# A nanobody against a DNA methyltransferase, swap by swap

An isoleucine sits on a helix of a bacterial 6-O-methylguanine DNA methyltransferase DNA binding domain protein, with nanobody side chains gathered around it. This protein is our target, and the site extends from that nonpolar spot to a stretch rich in arginine.

Target sequence: MKNKKDNIFEEIYKIVKKIPCGKVATYGQIAIMIGNPRLSRVVGYAMSSCPYKDVPCHRVVNRFGELAKTFGENGSEEQKIRLENEEVYVEESGCVDLKEYIWNGK

Starting nanobody, 118 residues: EVQLVESGGGLVQPGRSLTLSCAASGFTIIANAMGWYRQAPGKQRELVAAILFGVTYYADSVKGRFTISRDNAKNSIYLQMNSLRPEDTALYYCAAFHDNDGVYTMYWGQGTQVTVSS

Computed backbone of the complex, before any changes:
């Protein structure tokens, strides 16, 4: 701890790595897990800024289940493809059904 | 009009249990993060517990003793407080973390007093 600078983005990425294949989490859930529910916008910035290919940022959606419009180079279509390859259905509305796919943090 | 109404506070002996309730009106809690804060005399208000879609957070000082839960049908959250200690004495506030189209607002209840003493 004292020899390692805390970085809120790195804490966020550690949590995002735990989201199982076939599940999604909301920005708000991740903010709760880092201990500050007010930081859901910061979680969003961390997703868009993620430098790591092994962090499954495509599994993070908003509180309505909506995909990010600016995900990767191809926006929400790239996120949709990645989710569908994990058998997470994206509805015609551009949303994931949170009742079916929401991760409970375990 | 958003309202959060806490209840269940009181005076209890150390080692006993107490359940706090918070009823929300004017919005539904389902998609909003909900939590409990507390403020002891002379101290800053601190987050005790929070919940959203089954994900929970607990302050280290209450882990293993306190449990947050929600009942969406009653539009309510609860805080079960077990093994209470004098250090848990505080005014307890229900909070809602409302994200309205990118504008983040916190709503607070009026608070319910918990006093743990012999």
């Amino acid at each position: 701890m004292k020899n390692k600078k805390d970085n809120i983005f790195e804490e966020i990425y550690k949590i995002v790595k735990k989201i199982p294949c076939g599940k999604v989490a909301t920005y708000g859930q991740i903010a709760i897990m880092i201990g500050n529910p007010r930081l859901s916008r910061v979680v969003g910035y961390a997703m868009s800024s993620c430098p790591y290919k092994d962090v499954p940022c495509h599994r993070v959606v908003n509180r309505f289940g909506e995909l990010a419009k600016t995900f990767g180079e191809n926006g929400s279509e790239e996120q949709k493809i990645r989710l569908e390859n994990e058998e997470v259905y994206v509805e015609e509305s551009g949303c994931v059904d949170l009742k079916e796919y929401i991760w409970n943090g375990k | 009009e958003v309202q959060l109404v806490e209840s269940g506070g009181g005076l209890v002996q150390p080692g006993r249990s107490l359940t706090l309730s918070c009823a929300a009106s004017g919005f539904t809690i389902i998609a909003n993060a909900m939590g409990w804060y507390r403020q002891a005399p002379g101290k800053q208000r601190e987050l005790v517990a929070a919940i959203l879609f089954g994900v929970t957070y607990y302050a280290d000082s209450v882990k293993g003793r306190f449990t947050i839960s929600r009942d969406n049908a009653k539009n309510s959250i609860y805080l079960q407080m077990n093994s209470l200690r004098p250090e848990d004495t505080a005014l307890y506030y229900c909070a809602a973390f409302h994200d309205n189209d990118g504008v983040y607002t916190m709503y607070w209840g009026q608070g319910t007093q918990v006093t743990v003493s012999s």

None of these binders has been made or assayed, so every structure and outcome is computed. Numbering runs sequentially along each chain and follows no antibody scheme.

At the start, the nanobody's CDR2 loop covers that isoleucine, target Ile32, while CDR3 reaches target Pro37, Arg38, Arg41 and Arg63. Each step makes one or more swaps in the running best, and they carry forward only if the variant ranks higher.

## The helix face and the Arg63 loop

Q: Binder Leu52 in CDR2 rests against target Gly28, Gln29 and Ile32. What does L52F do?

A: Predicted affinity falls. The phenylalanine reaches the same residues, but the binder shifts, which suggests that the ring needs more room than the helix face allows.

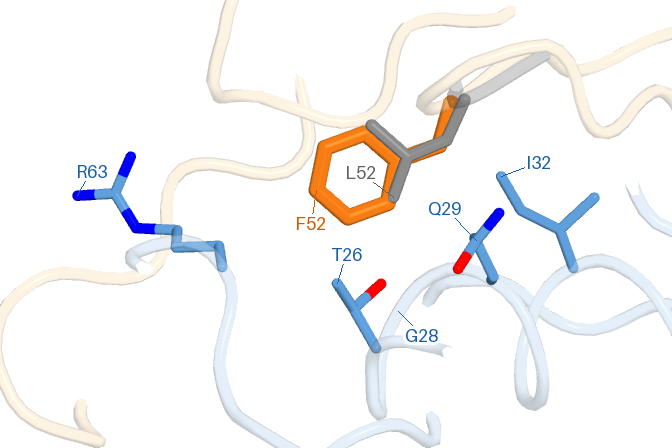
L52F near target Gly28, Gln29 and Ile32, with the old side chain gray, the new one orange and target residues blue. Each close-up shows one of several predicted models, with close polar atoms joined by dashes; the description keeps to bonds found in a majority of the models.

Q: Binder Ala31 in CDR1 only grazes target Arg63. How does A31N fare?

A: Predicted affinity rises, and the swap is kept. Asn31 lies against Arg63 and hydrogen bonds to both its backbone and its side chain. The amide probably helps by supplying polar partners that a methyl group cannot.

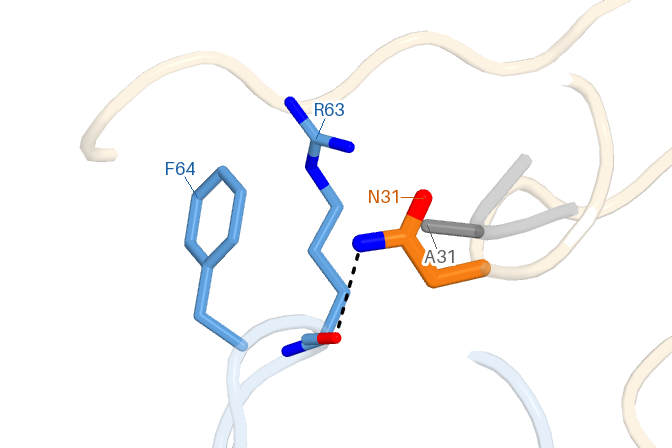
A31N beside target Arg63 and Phe64.

## The Pro37 patch

Q: Binder Phe97 in CDR3 covers target Pro37 and Arg38. What happens with F97W?

A: The calculation disfavors it. Tryptophan touches the same residues, so the contacts alone do not explain the loss.

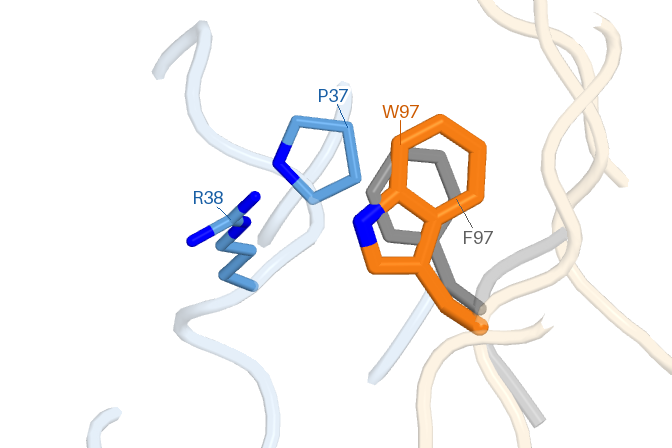
F97W beside target Pro37 and Arg38.

Q: What if F97M replaces that same ring over Pro37 and Arg38 with a flexible chain?

A: Predicted affinity decreases. Methionine keeps Pro37 but loses Arg38, perhaps because it lacks a flat face to span the patch.

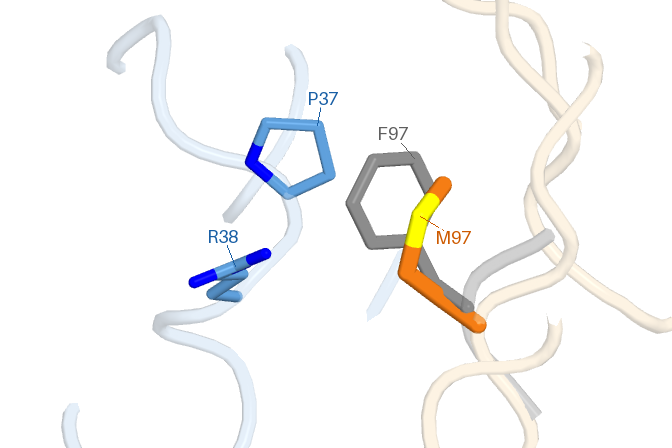
F97M beside target Pro37 and Arg38.

## CDR2 and the neighboring CDR1

Q: Binder Phe53 meets target Thr26, Gln29, Leu98 and Ile102. Binder Val55 touches target Gln29, Ile32 and Met33, and binder Tyr57 touches Ile32 and Gly35. What comes of F53D, V55A and Y57L together?

A: Predicted affinity falls sharply, and the binder cannot be placed reliably. Removing nonpolar surface while adding a charge is a plausible cause, though this step cannot separate the swaps.

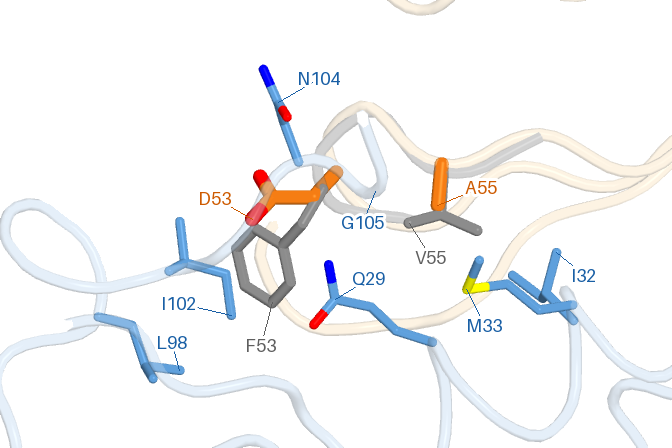
V55A and F53D, laid onto the earlier design's pose, near target Gln29, Ile32, Met33, Leu98 and Ile102.

Q: Binder Ile30 has no lasting contact with the target. What does I30Y do?

A: Predicted affinity increases, and Tyr30 joins the running best. Its ring reaches target Lys99, and binder Asn32 settles against target Arg63. These gains apparently outweigh the loss of a backbone hydrogen bond between binder Phe53 and target Gln29.

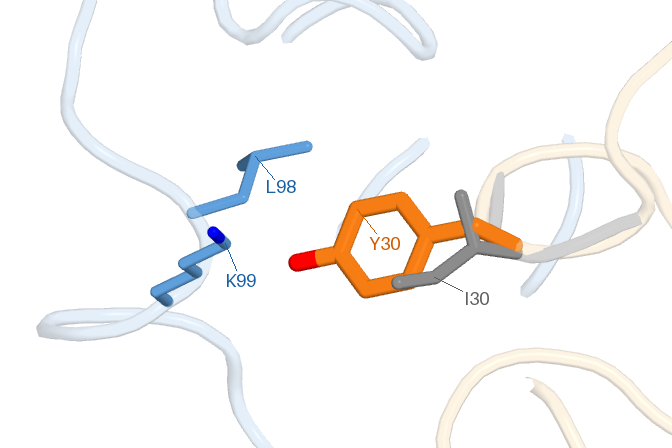
I30Y beside target Leu98 and Lys99.

Q: Binder Tyr30 and Asn32 now meet target Lys99 and Arg63 respectively, and binder Leu52 meets target Gly28 and Gln29. How do Y30V, N32W and L52N fare?

A: They are strongly disfavored by the calculation. Val30 loses its partner, Trp32 only skims Arg63, and Asn52 touches target Gln29 and Ile32. Binder Phe53 regains its backbone bond, but binder Asn31 loses its whole hold on Arg63, which may be much of the cost.

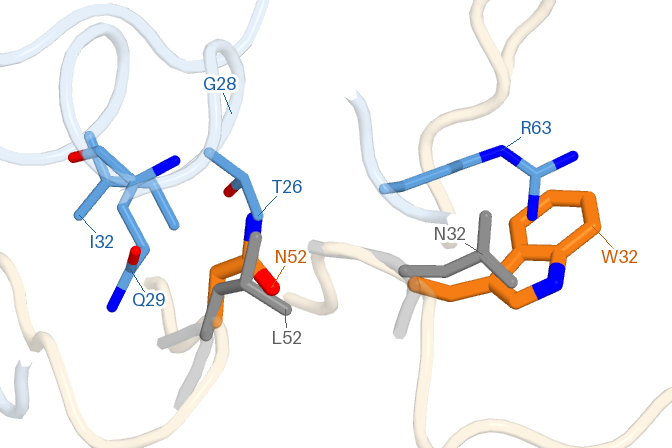
L52N and N32W near target Gly28, Gln29, Ile32 and Arg63.

## Across the site, from Ile32 to the arginines

Q: Binder Ala50 touches target Ile32, binder Phe97 covers target Pro37 and Arg38, and binder Asp99 makes a backbone hydrogen bond to target Arg63. What follows from A50S, F97T and D99Q?

A: Predicted affinity falls steeply, with no dependable model of the complex. Losing the Phe97 ring probably contributes, given the earlier swaps there, but the others may matter too.

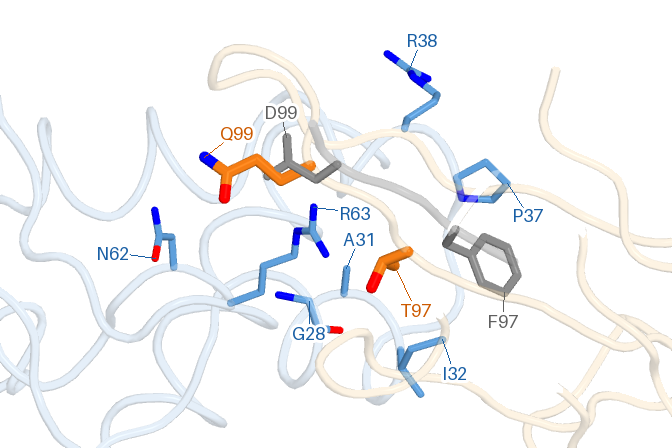
F97T and D99Q near target Pro37, Arg38 and Arg63.

Q: Binder Ala33 and Tyr57 both touch target Ile32, the latter also Gly35, while binder Tyr104 now leans on target Arg41. What about A33W, Y57V and Y104M?

A: The calculation strongly disfavors the set and finds no trustworthy bound arrangement. Tryptophan in an alanine's space could crowd Ile32, although no step tests that alone.

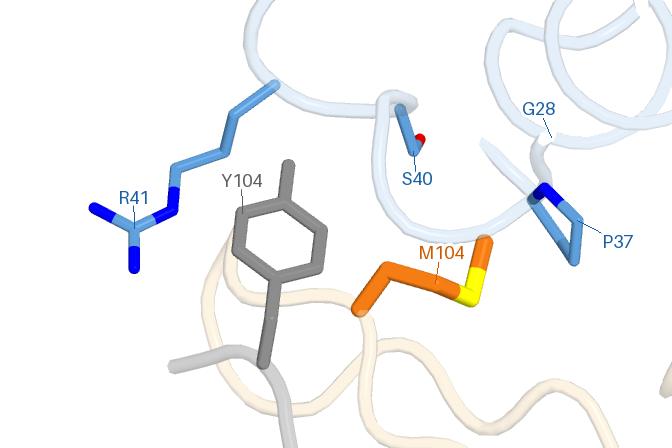
Y104M near target Pro37, Ser40 and Arg41.

## The aromatic contacts

Q: Binder Tyr30 lies against target Lys99. What does Y30W change?

A: Predicted affinity holds about level, so tyrosine stays. Tryptophan makes the same contact, suggesting that either ring can lie along the lysine's long side chain.

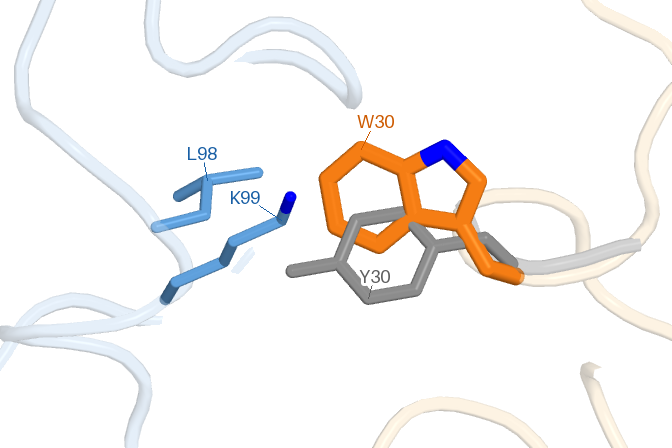
Y30W beside target Leu98 and Lys99.

Q: Binder Phe97 still spans target Pro37 and Arg38. How does F97S fare?

A: Predicted affinity decreases. Serine just brushes Pro37, so lost packing is the likely cause. Elsewhere, binder Asn100 gains a hydrogen bond to target Arg63, while binder Asp101 comes near target Glu66, where the like charges may repel.

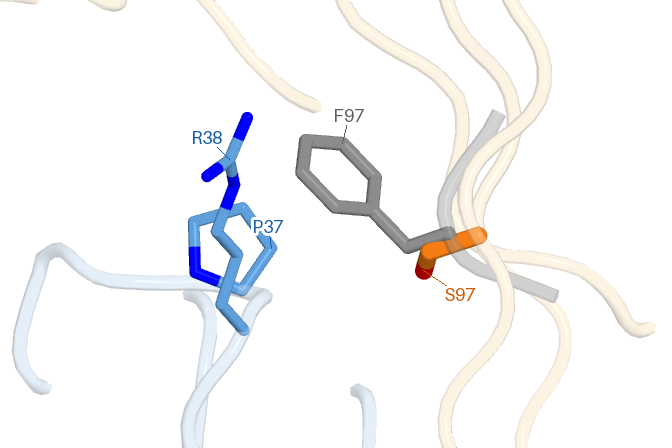
F97S beside target Pro37 and Arg38.

Q: Binder Phe53 nestles among target Thr26, Gln29, Leu98 and Ile102. What does F53N do?

A: Predicted affinity falls a long way, and the binder's position becomes uncertain. This swap stands alone, so the loss traces to position 53. A small amide presumably cannot replace a ring in this partly nonpolar pocket.

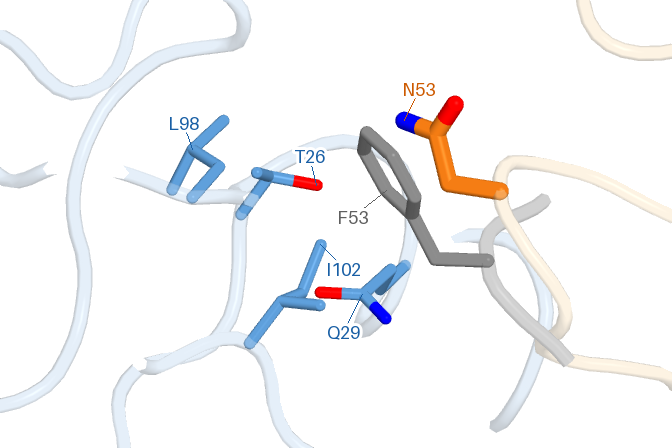
F53N among target Thr26, Gln29, Leu98 and Ile102.

## CDR3 and the charged surface

Q: Binder His98 grazes target Arg63, binder Asp101 has no regular partner, and binder Met106 rests on target Arg38. What happens with H98I, D101R and M106D?

A: Predicted affinity rises, and all three carry forward. Arg101 lies against target Phe64 and Glu66, forming a salt bridge with the glutamate, and Asp106 forms one with Arg38. Ile98 still only grazes Arg63. Binder Asn100 gains a hydrogen bond to Arg63, while binder Gly102 loses its backbone bond to target Arg41. Complementary charge is the likely benefit, though no single swap can be credited.

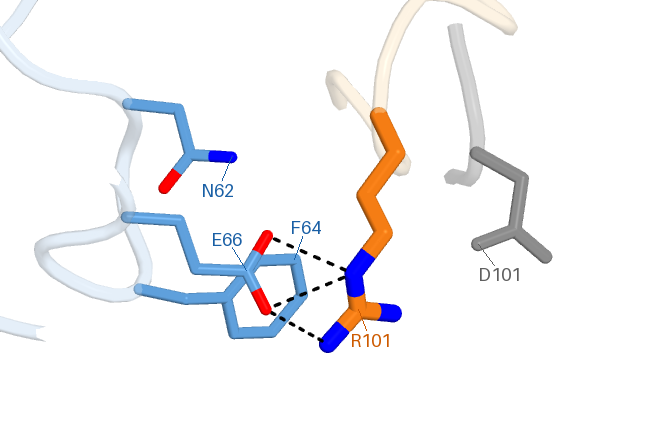
D101R near target Asn62, Phe64 and Glu66.

Q: Binder Asp99 bonds to target Arg63 through its backbone. What does D99G do?

A: Predicted affinity is essentially unchanged, and aspartate stays. Binder Arg101 loses some packing with target Glu66, but glycine keeps the backbone bond, which probably explains why the side chain is dispensable.

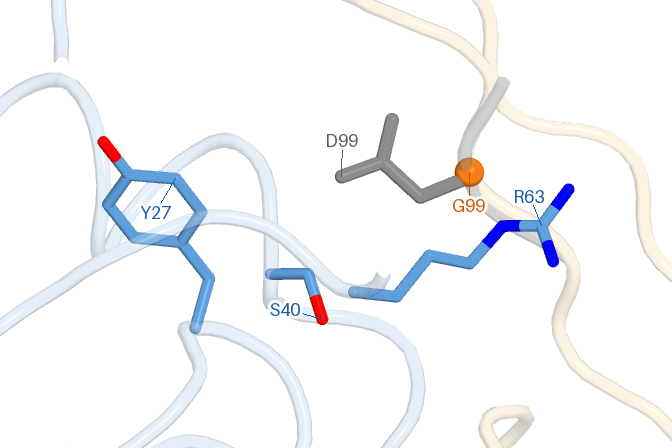
D99G near target Tyr27, Ser40 and Arg63.

## Around the rim

Q: Binder Tyr57 lies over target Ile32 and Gly35. How does Y57S fare?

A: The calculation has no clear preference, so tyrosine remains. Serine keeps Ile32 but not Gly35, and binder Ala33 slips off Ile32. The ring seems to add little here.

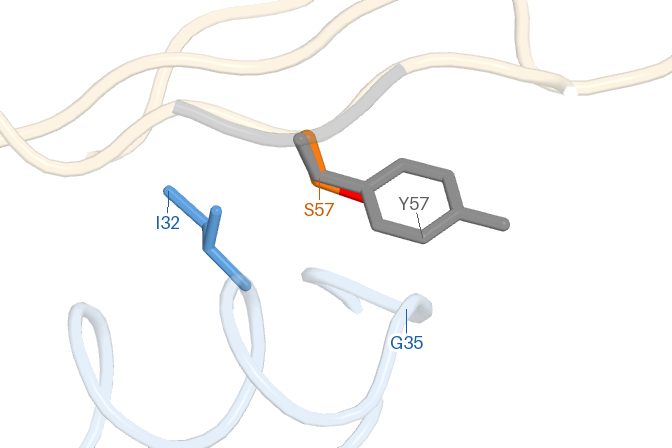
Y57S beside target Ile32 and Gly35.

Q: Binder Gly54 skims target Asn104, binder Asn100 bonds to target Arg63, and binder Asp106 pairs with target Arg38. What comes of G54H, N100Y and D106W?

A: Predicted affinity decreases sharply. His54 reaches Asn104, but Tyr100 finds no stable partner and Trp106 touches Arg38 without a salt bridge. Binder Phe53, Tyr57 and Arg101 also lose target Leu98, Ile32 and Phe64 respectively. The added bulk may unsettle the wider interface while removing polar bonds.

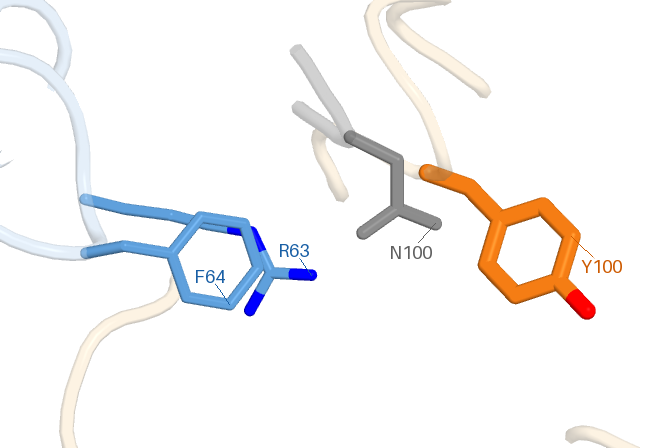
N100Y near target Arg63 and Phe64.

Q: Binder Tyr104 now rests against target Ser40 and Arg41. What does Y104E do?

A: Predicted affinity stays about the same, and the swap is not kept. Glutamate lies against Arg41 and hydrogen bonds to both residues' backbones and to the Ser40 side chain. Binder Asp99 also bonds to Ser40, while binder Arg101 loses packing with target Glu66. The cost of stripping water from a carboxylate may cancel the gains.

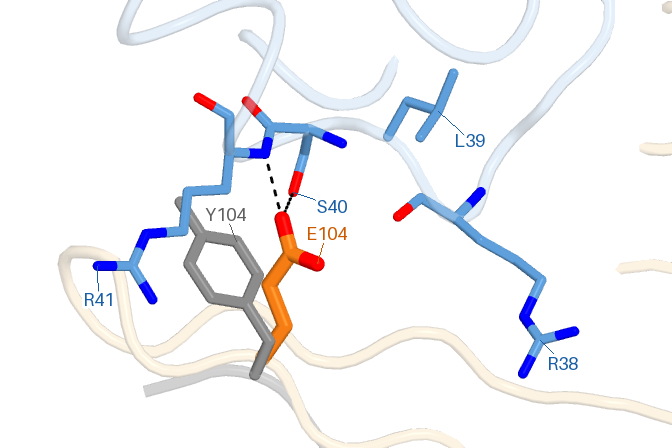
Y104E near target Arg38, Ser40 and Arg41.

## CDR2 on the helix face

Q: Binder Val55 fits against target Gln29, Ile32 and Met33. What happens with V55Y?

A: It is disfavored by the calculation. Tyrosine keeps Ile32 and Met33 but loses Gln29. Binder Phe53 comes away from target Gln29 and Leu98, and binder Tyr57 from Ile32, as though the larger ring displaces its neighbors.

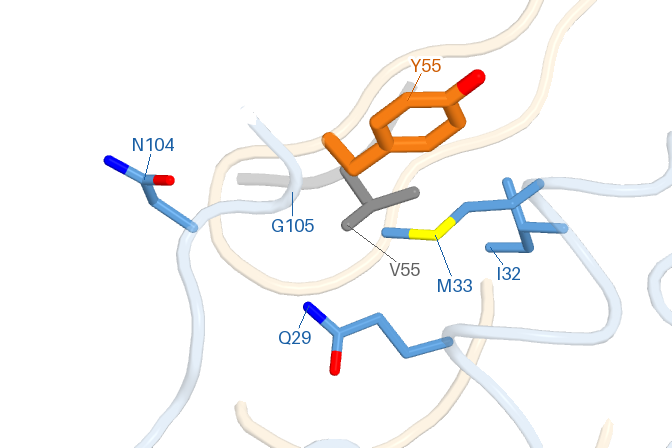
V55Y near target Gln29, Ile32 and Met33.

Q: Binder Leu52 touches target Gly28 and Gln29, binder Phe53 fills its pocket by target Leu98 and Ile102, and binder Arg101 meets target Phe64 and Glu66. How do L52N, F53L and R101D fare?

A: Predicted affinity falls. Asn52 touches only target Ile32, which binder Ala33 loses. Leu53 holds only Gln29, through packing and a backbone hydrogen bond, and Asp101 has no lasting contact. The vacated pocket and broken salt bridge could both contribute.

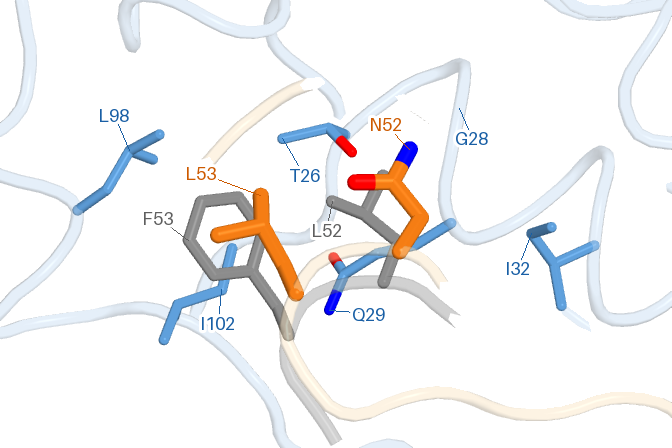
F53L and L52N near target Gln29, Ile32, Leu98 and Ile102.

## The whole interface

The best design of the series carries I30Y, A31N, H98I, D101R and M106D. Its predicted affinity is far above that of the start, and its interface is modelled with confidence.

Best design: EVQLVESGGGLVQPGRSLTLSCAASGFTIYNNAMGWYRQAPGKQRELVAAILFGVTYYADSVKGRFTISRDNAKNSIYLQMNSLRPEDTALYYCAAFIDNRGVYTDYWGQGTQVTVSS

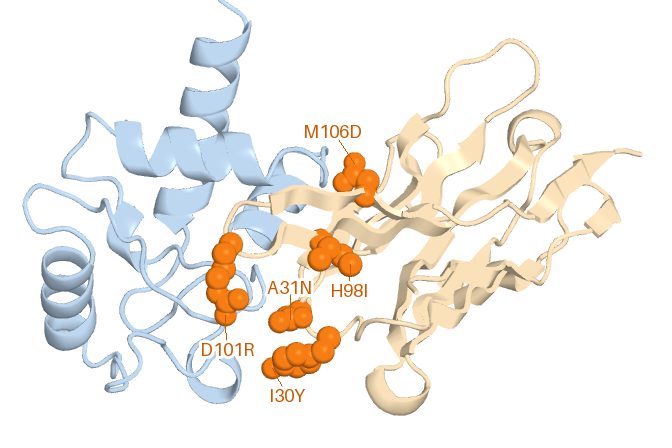
The whole final complex, with the target pale blue, the binder pale orange and side chains that differ from the start as orange spheres.

The predictions favor a closely fitted nonpolar center. Binder position 53 wants phenylalanine in the pocket formed by target Thr26, Gln29, Leu98 and Ile102. Binder position 97 wants it too, over target Pro37 and Arg38, where larger, more flexible and smaller side chains all rank lower. On the helix bearing target Ile32, binder Leu52 and Val55 are preferred to aromatic replacements.

Around that center, the calculation favors an aromatic ring at binder position 30 against target Lys99, and asparagine at binder position 31 to hydrogen bond with target Arg63. Binder Arg101 and Asp106 complement target Glu66 and Arg38, though their support comes only from combined swaps. Binder positions 57, 99 and 104 each tolerate a very different side chain, and extra hydrogen bonds at 104 bring no clear predicted gain.

By these predictions, the things to avoid are extra bulk against the helix, small polar residues in place of either phenylalanine, and combinations that break the Asn31 hydrogen bonds or the CDR3 salt bridges.